# Side-chain swaps in a minibinder against a Thermoprotei transposase

A tryptophan on a β-strand stands out in this site on a transposase from Thermoprotei, among tyrosines, valines and many lysines. All structures and binding effects described here are computed predictions, not measurements.

Target sequence: MSKVRIIDGYRRILAVQREYVEELKEYNNLVKKFGFYLKPTHVVSVKGKKYIYHGRYWWKITYVREHGKTKVKWKYVGKDVPRGLPQPPRNPLKGLNYMREGNDVILNLDSFSKFKHIFYGLKLVIKE

Starting minibinder, 63 residues: NNTKDYGGIQLLDVYKAAPDIYIFVFRKDGEIVEVTVEFPPGMDEPSDADIEFTANFIKEKQQ

In silico complex, binder last:
């Protein structure tokens, strides 16, 4: 699969998601009262390289006090909005996946085509 | 060094306890609070946002 390196692509991603991140902080402040936390990304590190997946990653958070000690536990519960919660702000980057290198991003050509509009004006390097 | 302060909650340590488990260790008002974080295999490292959220969650629960 052909890949595209987008010069300064990570800086563009941060800029595009700035408003969403602030809305998400407000949403998470609301839903933490019900023991939930919505993460907008999942990050995997392989051999020193970081792969970033934008989406919706729900966690259940339990606060427990035992024998005078306090514990907090997180459990992954899926990608669906838990029943009874208000709808979260829309993640504008949902489905965008890439490898990050400094300020650049590397993704396959198919993924780039779906999101090319957010990278308008940036330098591209096509790789085979 | 991972020591940070989140409005009266101190991050003391973050470490990987098992392949899919991280432990966040905080201090609030002299009390140690340990957070067990389970991730799907091979998926996640805790972000600064995850840690900040946890600190704020603990602060709210202990008010």
């Amino acid at each position: 699969m052909s890949k595209v390196r987008i010069i300064d692509g990570y800086r563009r991603i941060l800029a595009v998601q700035r408003e969403y991140v602030e809305e998400l902080k407000e949403y998470n402040n609301l839903v933490k009262k019900f023991g939930f936390y919505l993460k907008p990304t999942h990050v995997v590190s392989v051999k020193g390289k970081k792969y970033i997946y934008h989406g919706r990653y729900w966690w259940k958070i339990t606060y427990v006090r035992e024998h005078g000690k306090t514990k907090v536990k997180w459990k992954y519960v899926g990608k669906d909005v838990p029943r009874g919660l208000p709808q979260p702000p829309r993640n504008p980057l949902k489905g965008l996946n890439y490898m990050r290198e400094g300020n650049d991003v590397i993704l396959n050509l198919d993924s780039f085509s779906k999101f090319k509009h957010i990278f308008y004006g940036l330098k591209l390097v096509i790789k085979e | 060094n991972n020591t940070k302060d989140y409005g009266g909650i101190q991050l003391l340590d973050v470490y990987k306890a098992a392949p899919d488990i991280y432990i966040f260790v905080f201090r609030k008002d002299g009390e140690i609070v340990e957070v067990t974080v389970e991730f799907p295999p091979g998926m996640d490292e805790p972000s600064d946002a995850d840690i900040e959220f946890t600190a704020n969650f603990i602060k709210e629960k202990q008010q």

The binder's third strand pairs with the target strand carrying that tryptophan, W74, and the binder's following loop and helix extend the interface. Each step alters the working design, the best so far. Residues belong to the binder unless marked as the target's.

## Step 1: K61V

Is predicted binding enhanced by K61V, near the end of the helix?

Result: No, it is diminished, and K61 stays. Valine still rests against target Y63, but F57 loses its contact with that ring, and the A49 backbone loses a hydrogen bond to target Y37.

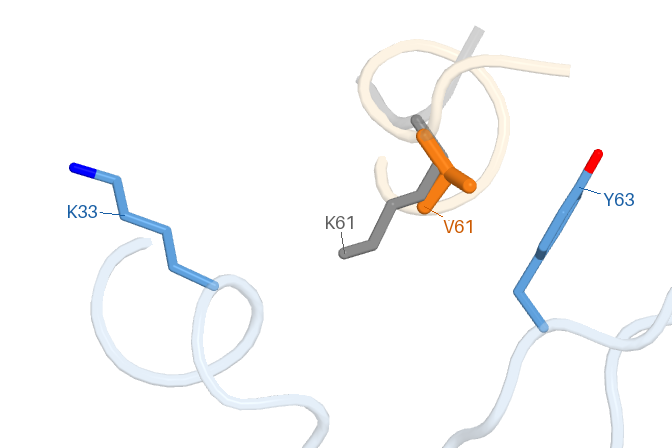
K61V beside target K33 and Y63, with the old side chain gray, the new one orange and target residues blue. These views use one predicted model apiece and draw its polar contacts as dashes; the text goes by what most predictions agree on, which may be fewer bonds.

## Step 2: F57Y

Does F57Y, in the helix, represent an improvement in predicted binding?

Result: Yes, an improvement, and Y57 joins the working design. The ring leaves target K32 but keeps target I61, Y63 and V72. A new hydrogen bond to the target's I61 backbone, made possible by the hydroxyl, probably explains the gain.

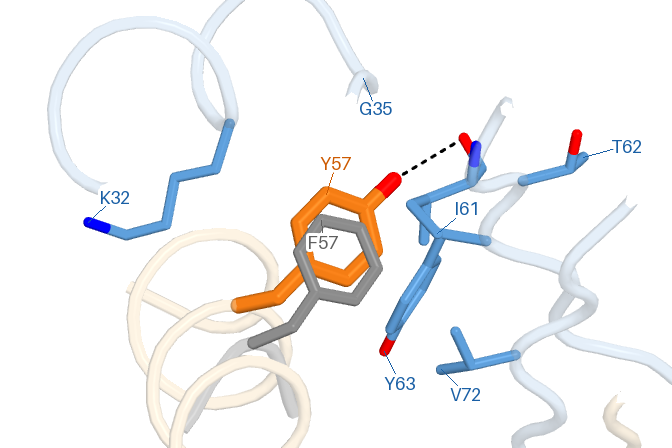
F57Y among target K32, I61, Y63 and V72.

## Step 3: P40E

What impact does P40E, in the third strand, have on binding strength?

Result: Predicted strength increases greatly, and E40 is kept. Proline lies against target H42, W59 and Y76, whereas glutamate forms backbone hydrogen bonds with target W74 and Y76. The binder shifts, and T36 pairs with target T70 in place of target W74. Proline lacks a backbone NH, so replacing it plausibly lets the strand pairing extend.

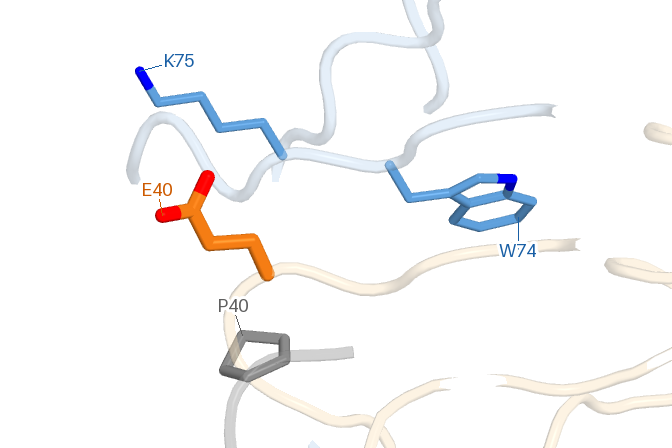
P40E near target W74 and K75, with the old binder laid onto the new pose.

## Step 4: D20G and A49L

How do D20G, in a loop, and A49L, in the helix, affect binding?

Result: Favourably: modelled binding improves, and both are carried forward. Position 20 has no lasting target contact either way. Alanine only grazes target Y37, while the longer leucine reaches V21 and K25 on a target helix, a likely source of the gain. D44 also gains a salt bridge to target K39.

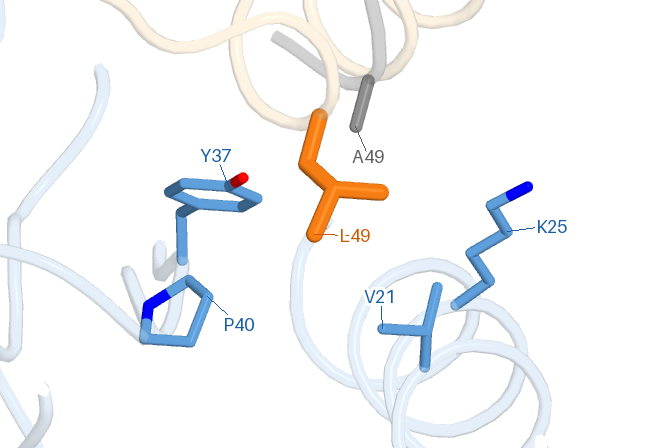
A49L with target V21, K25, Y37 and P40.

## Step 5: E40D

Is predicted binding enhanced by the strand swap E40D?

Result: No, it is essentially unaltered, so E40 stays. The shorter aspartate keeps the backbone hydrogen bonds to target W74 and Y76, suggesting that glutamate's reach matters little.

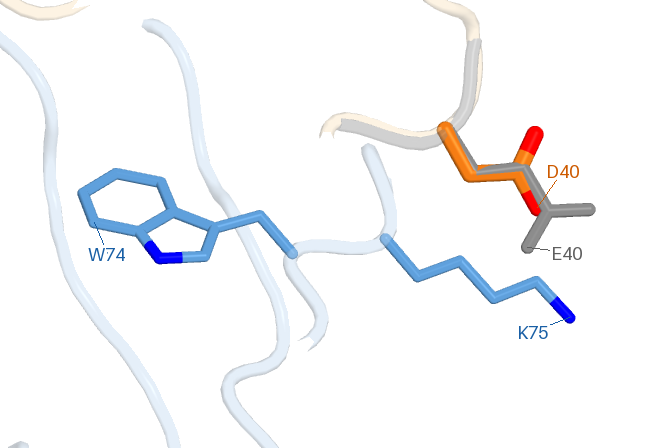
E40D beside target W74 and K75.

## Step 6: F39N

Does F39N, in the third strand, improve predicted binding?

Result: No, it is a large regression, and F39 remains. Phenylalanine touches both target W59 and W74, while the small, polar asparagine reaches only the former. D44 also loses contacts with target K39, H42 and W59.

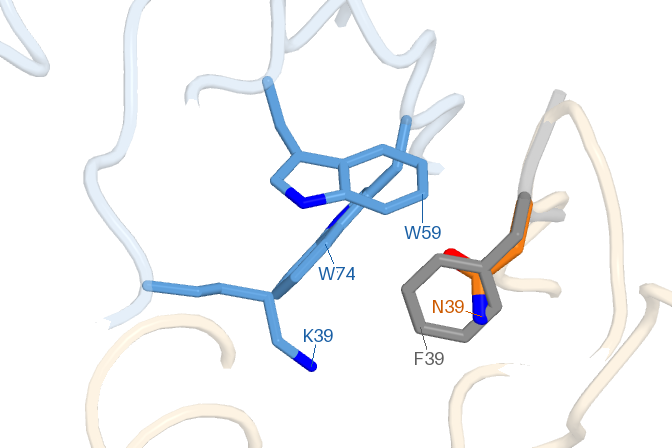
F39N with target K39, W59 and W74.

## Step 7: M43T and K61Y

What impact do M43T, in the loop, and K61Y, in the helix, have on binding strength?

Result: Computed strength decreases, and neither is kept. Position 43 stays at the fringe of the interface, and tyrosine, like lysine, contacts target Y63. However, Y57 loses a hydrogen bond to the target's Y63 backbone, and Q62 loses those to target Y63 and T70. Neither swap can be blamed alone.

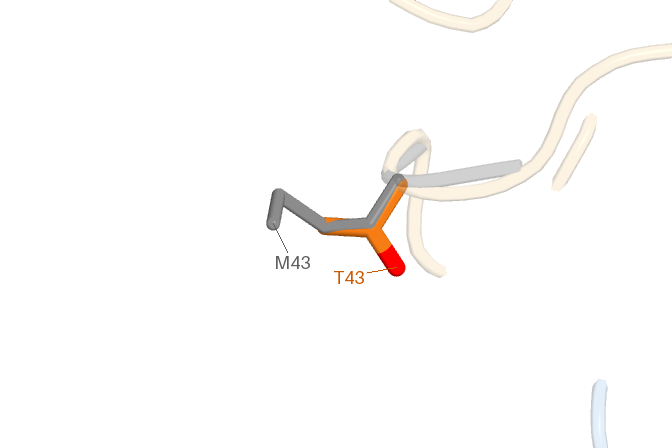
M43T, with no target residue close enough to draw.

## Step 8: F39H

How does the strand swap F39H affect binding?

Result: Very unfavourably: predicted binding suffers badly, so F39 stays. Histidine still contacts target W59 and W74, but E45 loses contacts with target K39, V44 and S45. A smaller, more polar ring seems a poor substitute for phenylalanine against these tryptophans.

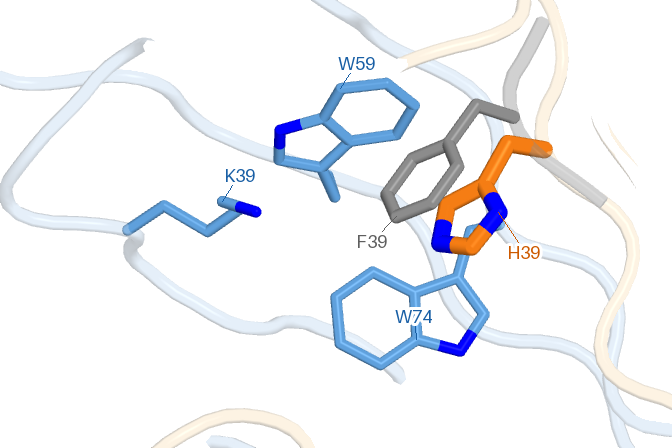
F39H with target K39, W59 and W74.

## Step 9: M43F

Is modelled binding enhanced by the loop swap M43F?

Result: No, it is about the same, and M43 remains. Both residues merely brush target H42, V43 and V44, so the ring apparently finds little surface to cover.

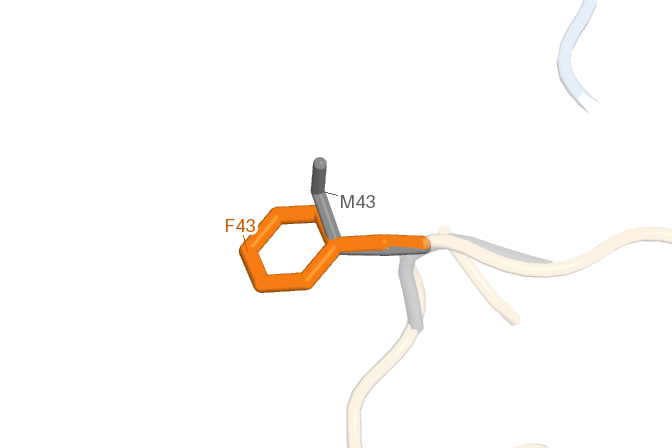
M43F, with no target residue near enough to show.

## Step 10: E34L and E40R

Do E34L and E40R, both in the third strand, improve predicted binding?

Result: No, they bring a large regression and are dropped. Position 34 hardly meets target T70 in either form. Arginine loses the backbone pairing with target W74 and Y76. Its positive charge may suit this lysine-rich strand poorly, though E40R is not tested alone.

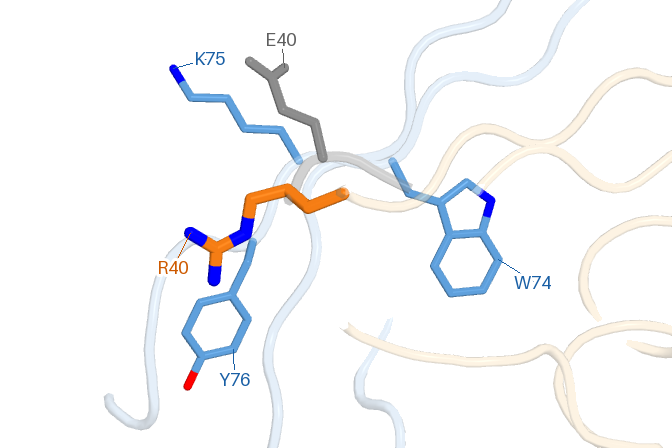
E40R near target W74, K75 and Y76.

## Step 11: D50P

What impact does D50P, in the helix, have on binding strength?

Result: Predicted strength falls sharply, and D50 stays. Aspartate hydrogen-bonds to target Y37 and forms a salt bridge with target K39. Proline can do neither and retains only a contact with target W74. The binder shifts, also losing the salt bridge from E38 to target K71.

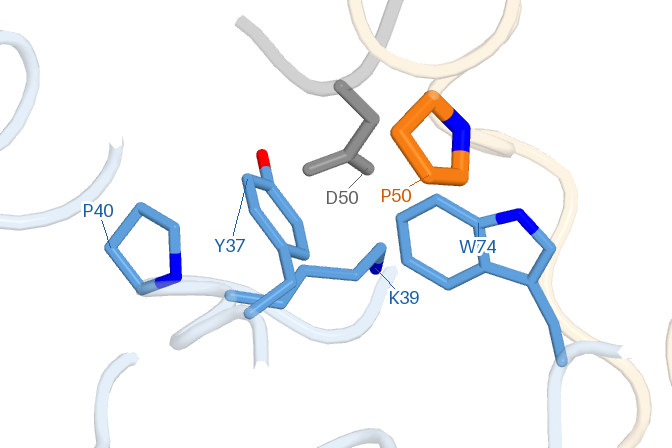
D50P among target Y37, K39, P40 and W74.

## Step 12: L49A

How does L49A, restoring the helix's original alanine, affect binding?

Result: Unfavourably: computed binding suffers, so L49 is retained. Alanine gives up the contacts with target V21 and K25. Because G20 is still present, this step isolates leucine's contribution and supports crediting it in step 4.

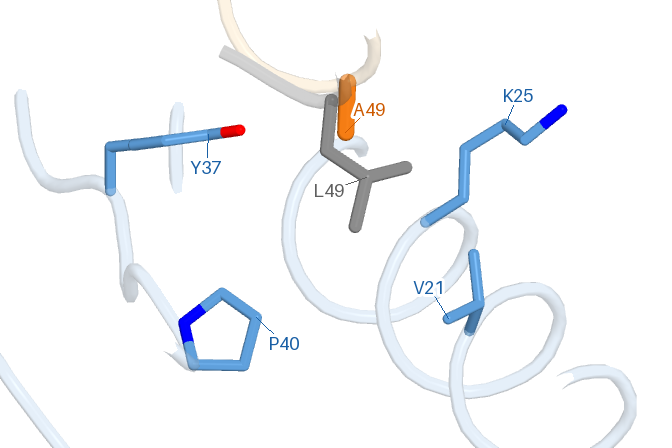
L49A with target V21, K25, Y37 and P40.

## Step 13: D44Q

Is predicted binding enhanced by D44Q, in the loop?

Result: No, it is essentially unchanged, and D44 stays. Neutral glutamine loses the salt bridge to target K39 and the hydrogen bond to target H42, yet still contacts target H42, V43 and W59. A new salt bridge from E45 to target K50 may compensate.

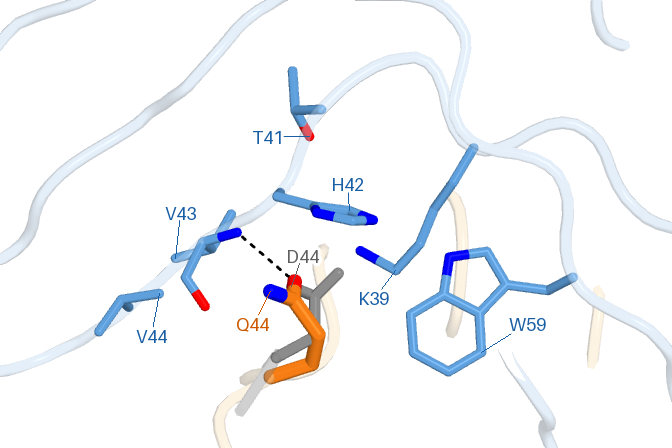
D44Q among target K39, H42, V43 and W59.

## Step 14: K61L

Does the helix swap K61L represent an improvement in modelled binding?

Result: No, a regression, so K61 remains. Leucine keeps the contact with target Y63, but Y57 loses its hydrogen bond to that residue's backbone. Every replacement tried at 61 touches the same ring, so direct contacts do not explain lysine's advantage.

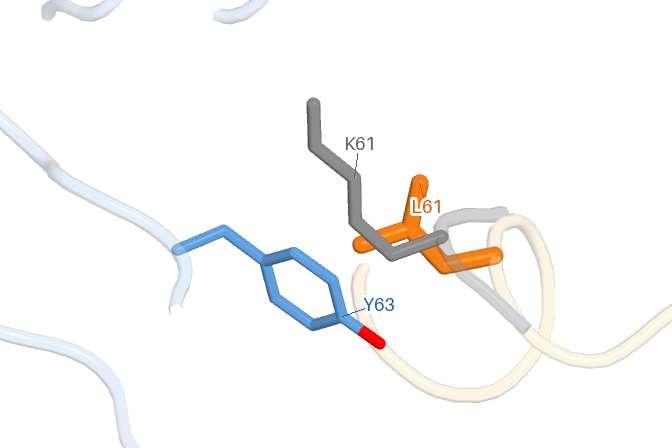
K61L beside target Y63.

## Step 15: E38F and D50L

What impact do E38F, in the strand, and D50L, in the helix, have on binding strength?

Result: Expected strength drops steeply, and both are discarded. The salt bridges to target K71 and K39 vanish, and the binder docks differently, with F38 at target V43 and L50 against target W59 and Y76. The two acids may help set its orientation.

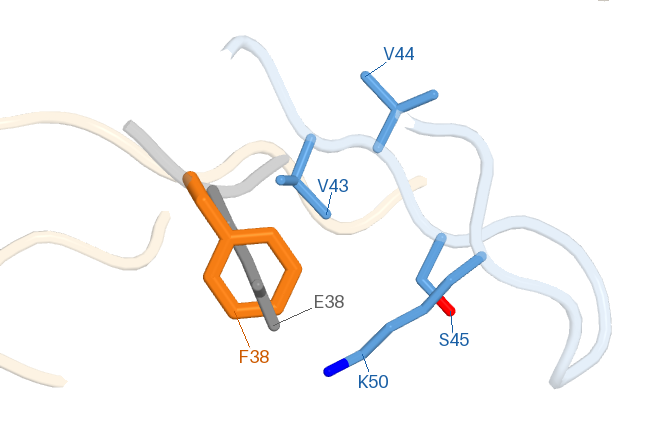
E38F near target V43, V44, S45 and K50, with the old binder laid onto the new pose.

## Step 16: E38L and E60K

How do E38L, in the strand, and E60K, in the helix, affect binding?

Result: Very unfavourably: predicted binding suffers greatly, and neither is kept. In the working design, E38 pairs with target K71 and E60 with target K32. The variant cannot be placed reliably, so its contacts are unknown. Removing one negative charge and reversing another plausibly spoils the match to these lysines.

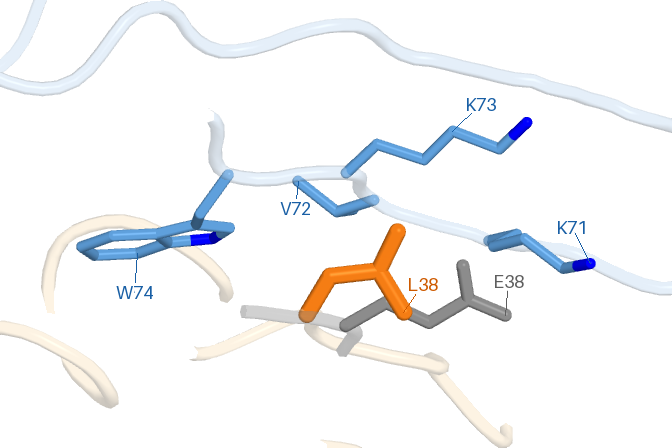
E38L near target K71, V72, K73 and W74, with the variant laid onto the earlier pose.

## Step 17: E40S

Is computed binding enhanced by the strand swap E40S?

Result: No, it is essentially unaltered, and E40 stays. Small, neutral serine preserves the pairing with target W74 and Y76, suggesting that the gain in step 3 comes from the backbone and needs no negative charge.

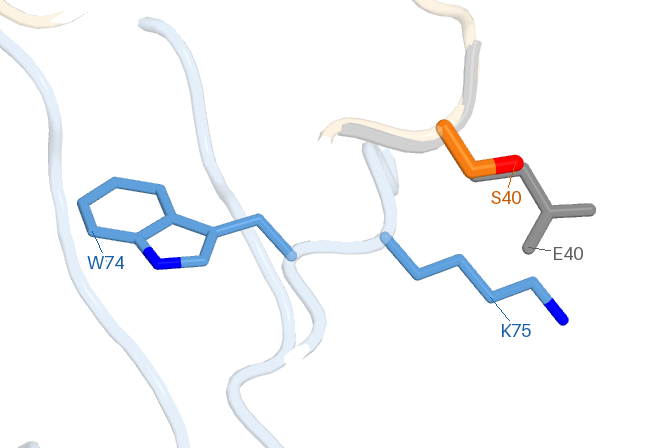
E40S beside target W74 and K75.

## Step 18: E45D and N56H

Do E45D, in the loop, and N56H, in the helix, improve predicted binding?

Result: No, the regression is large, and both are dropped. Glutamate contacts target K39, V43, V44 and S45, while aspartate holds only the last. Position 56 goes from no stable contact to skimming target K32. The shorter acid may unsettle the loop, but the swaps are not tested separately.

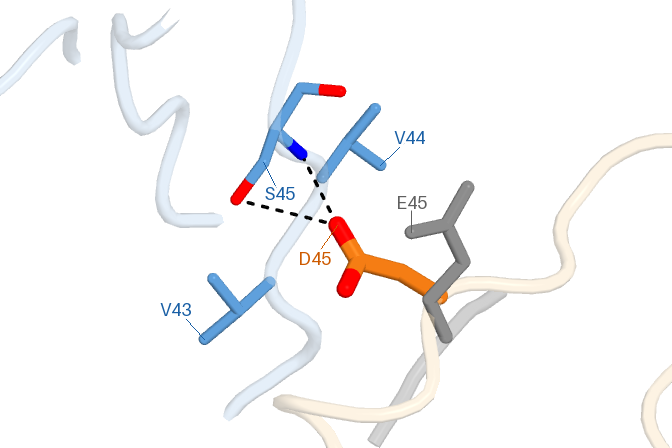
E45D near target V43, V44 and S45, with the old binder laid onto the new pose.

## Step 19: V35F

What impact does V35F, in the third strand, have on binding strength?

Result: Predicted strength decreases, and V35 remains. Both side chains lean on target T70, but with phenylalanine, T36 loses its backbone pairing there and V37 leaves target W74. The bulkier ring may disturb the strand, outweighing contacts gained elsewhere.

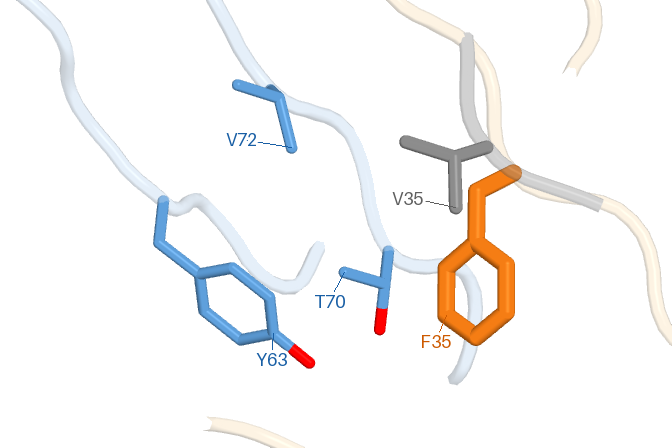
V35F with target Y63, T70 and V72.

## What this target wants from a binder

The best design carries D20G, P40E, A49L and F57Y. It is predicted to bind far better than the start, with a confidently modelled interface.

Final sequence: NNTKDYGGIQLLDVYKAAPGIYIFVFRKDGEIVEVTVEFEPGMDEPSDLDIEFTANYIKEKQQ

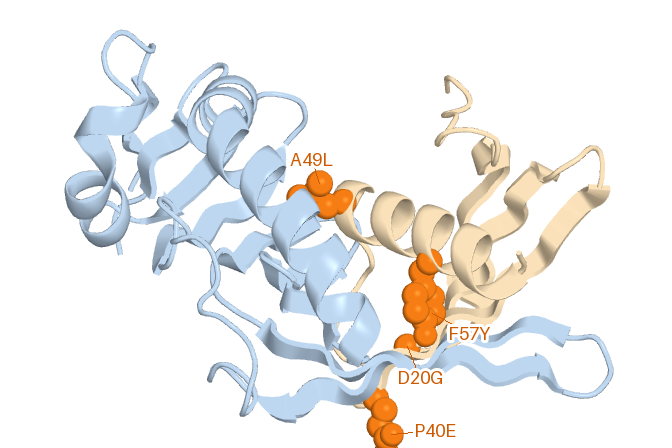
The final complex, with the target pale blue, the binder pale orange and side chains that differ from the start as orange spheres.

The predictions favour a binder strand that pairs through positions 36, 38 and 40 with the target backbone from T70 to Y76. Compact valine suits 35, and phenylalanine suits 39, against the target's tryptophans. Glutamate, aspartate and serine serve about equally at 40.

In the helix, they favour leucine at 49 to reach target V21 and K25, tyrosine at 57 for both packing and hydrogen bonding, and lysine at 61. D50 appears to anchor the helix at target Y37 and K39. Glutamates at 38, 45 and 60 also look worth keeping, though that evidence comes from paired swaps. The loop tolerates phenylalanine at 43 or glutamine at 44.

The predictions argue against proline at 40 or 50, polar replacements at 39, a bulky ring at 35 and hydrophobic replacements at 61. Less certainly, they also disfavour trading the acids facing this lysine-rich surface for greasy or positive side chains.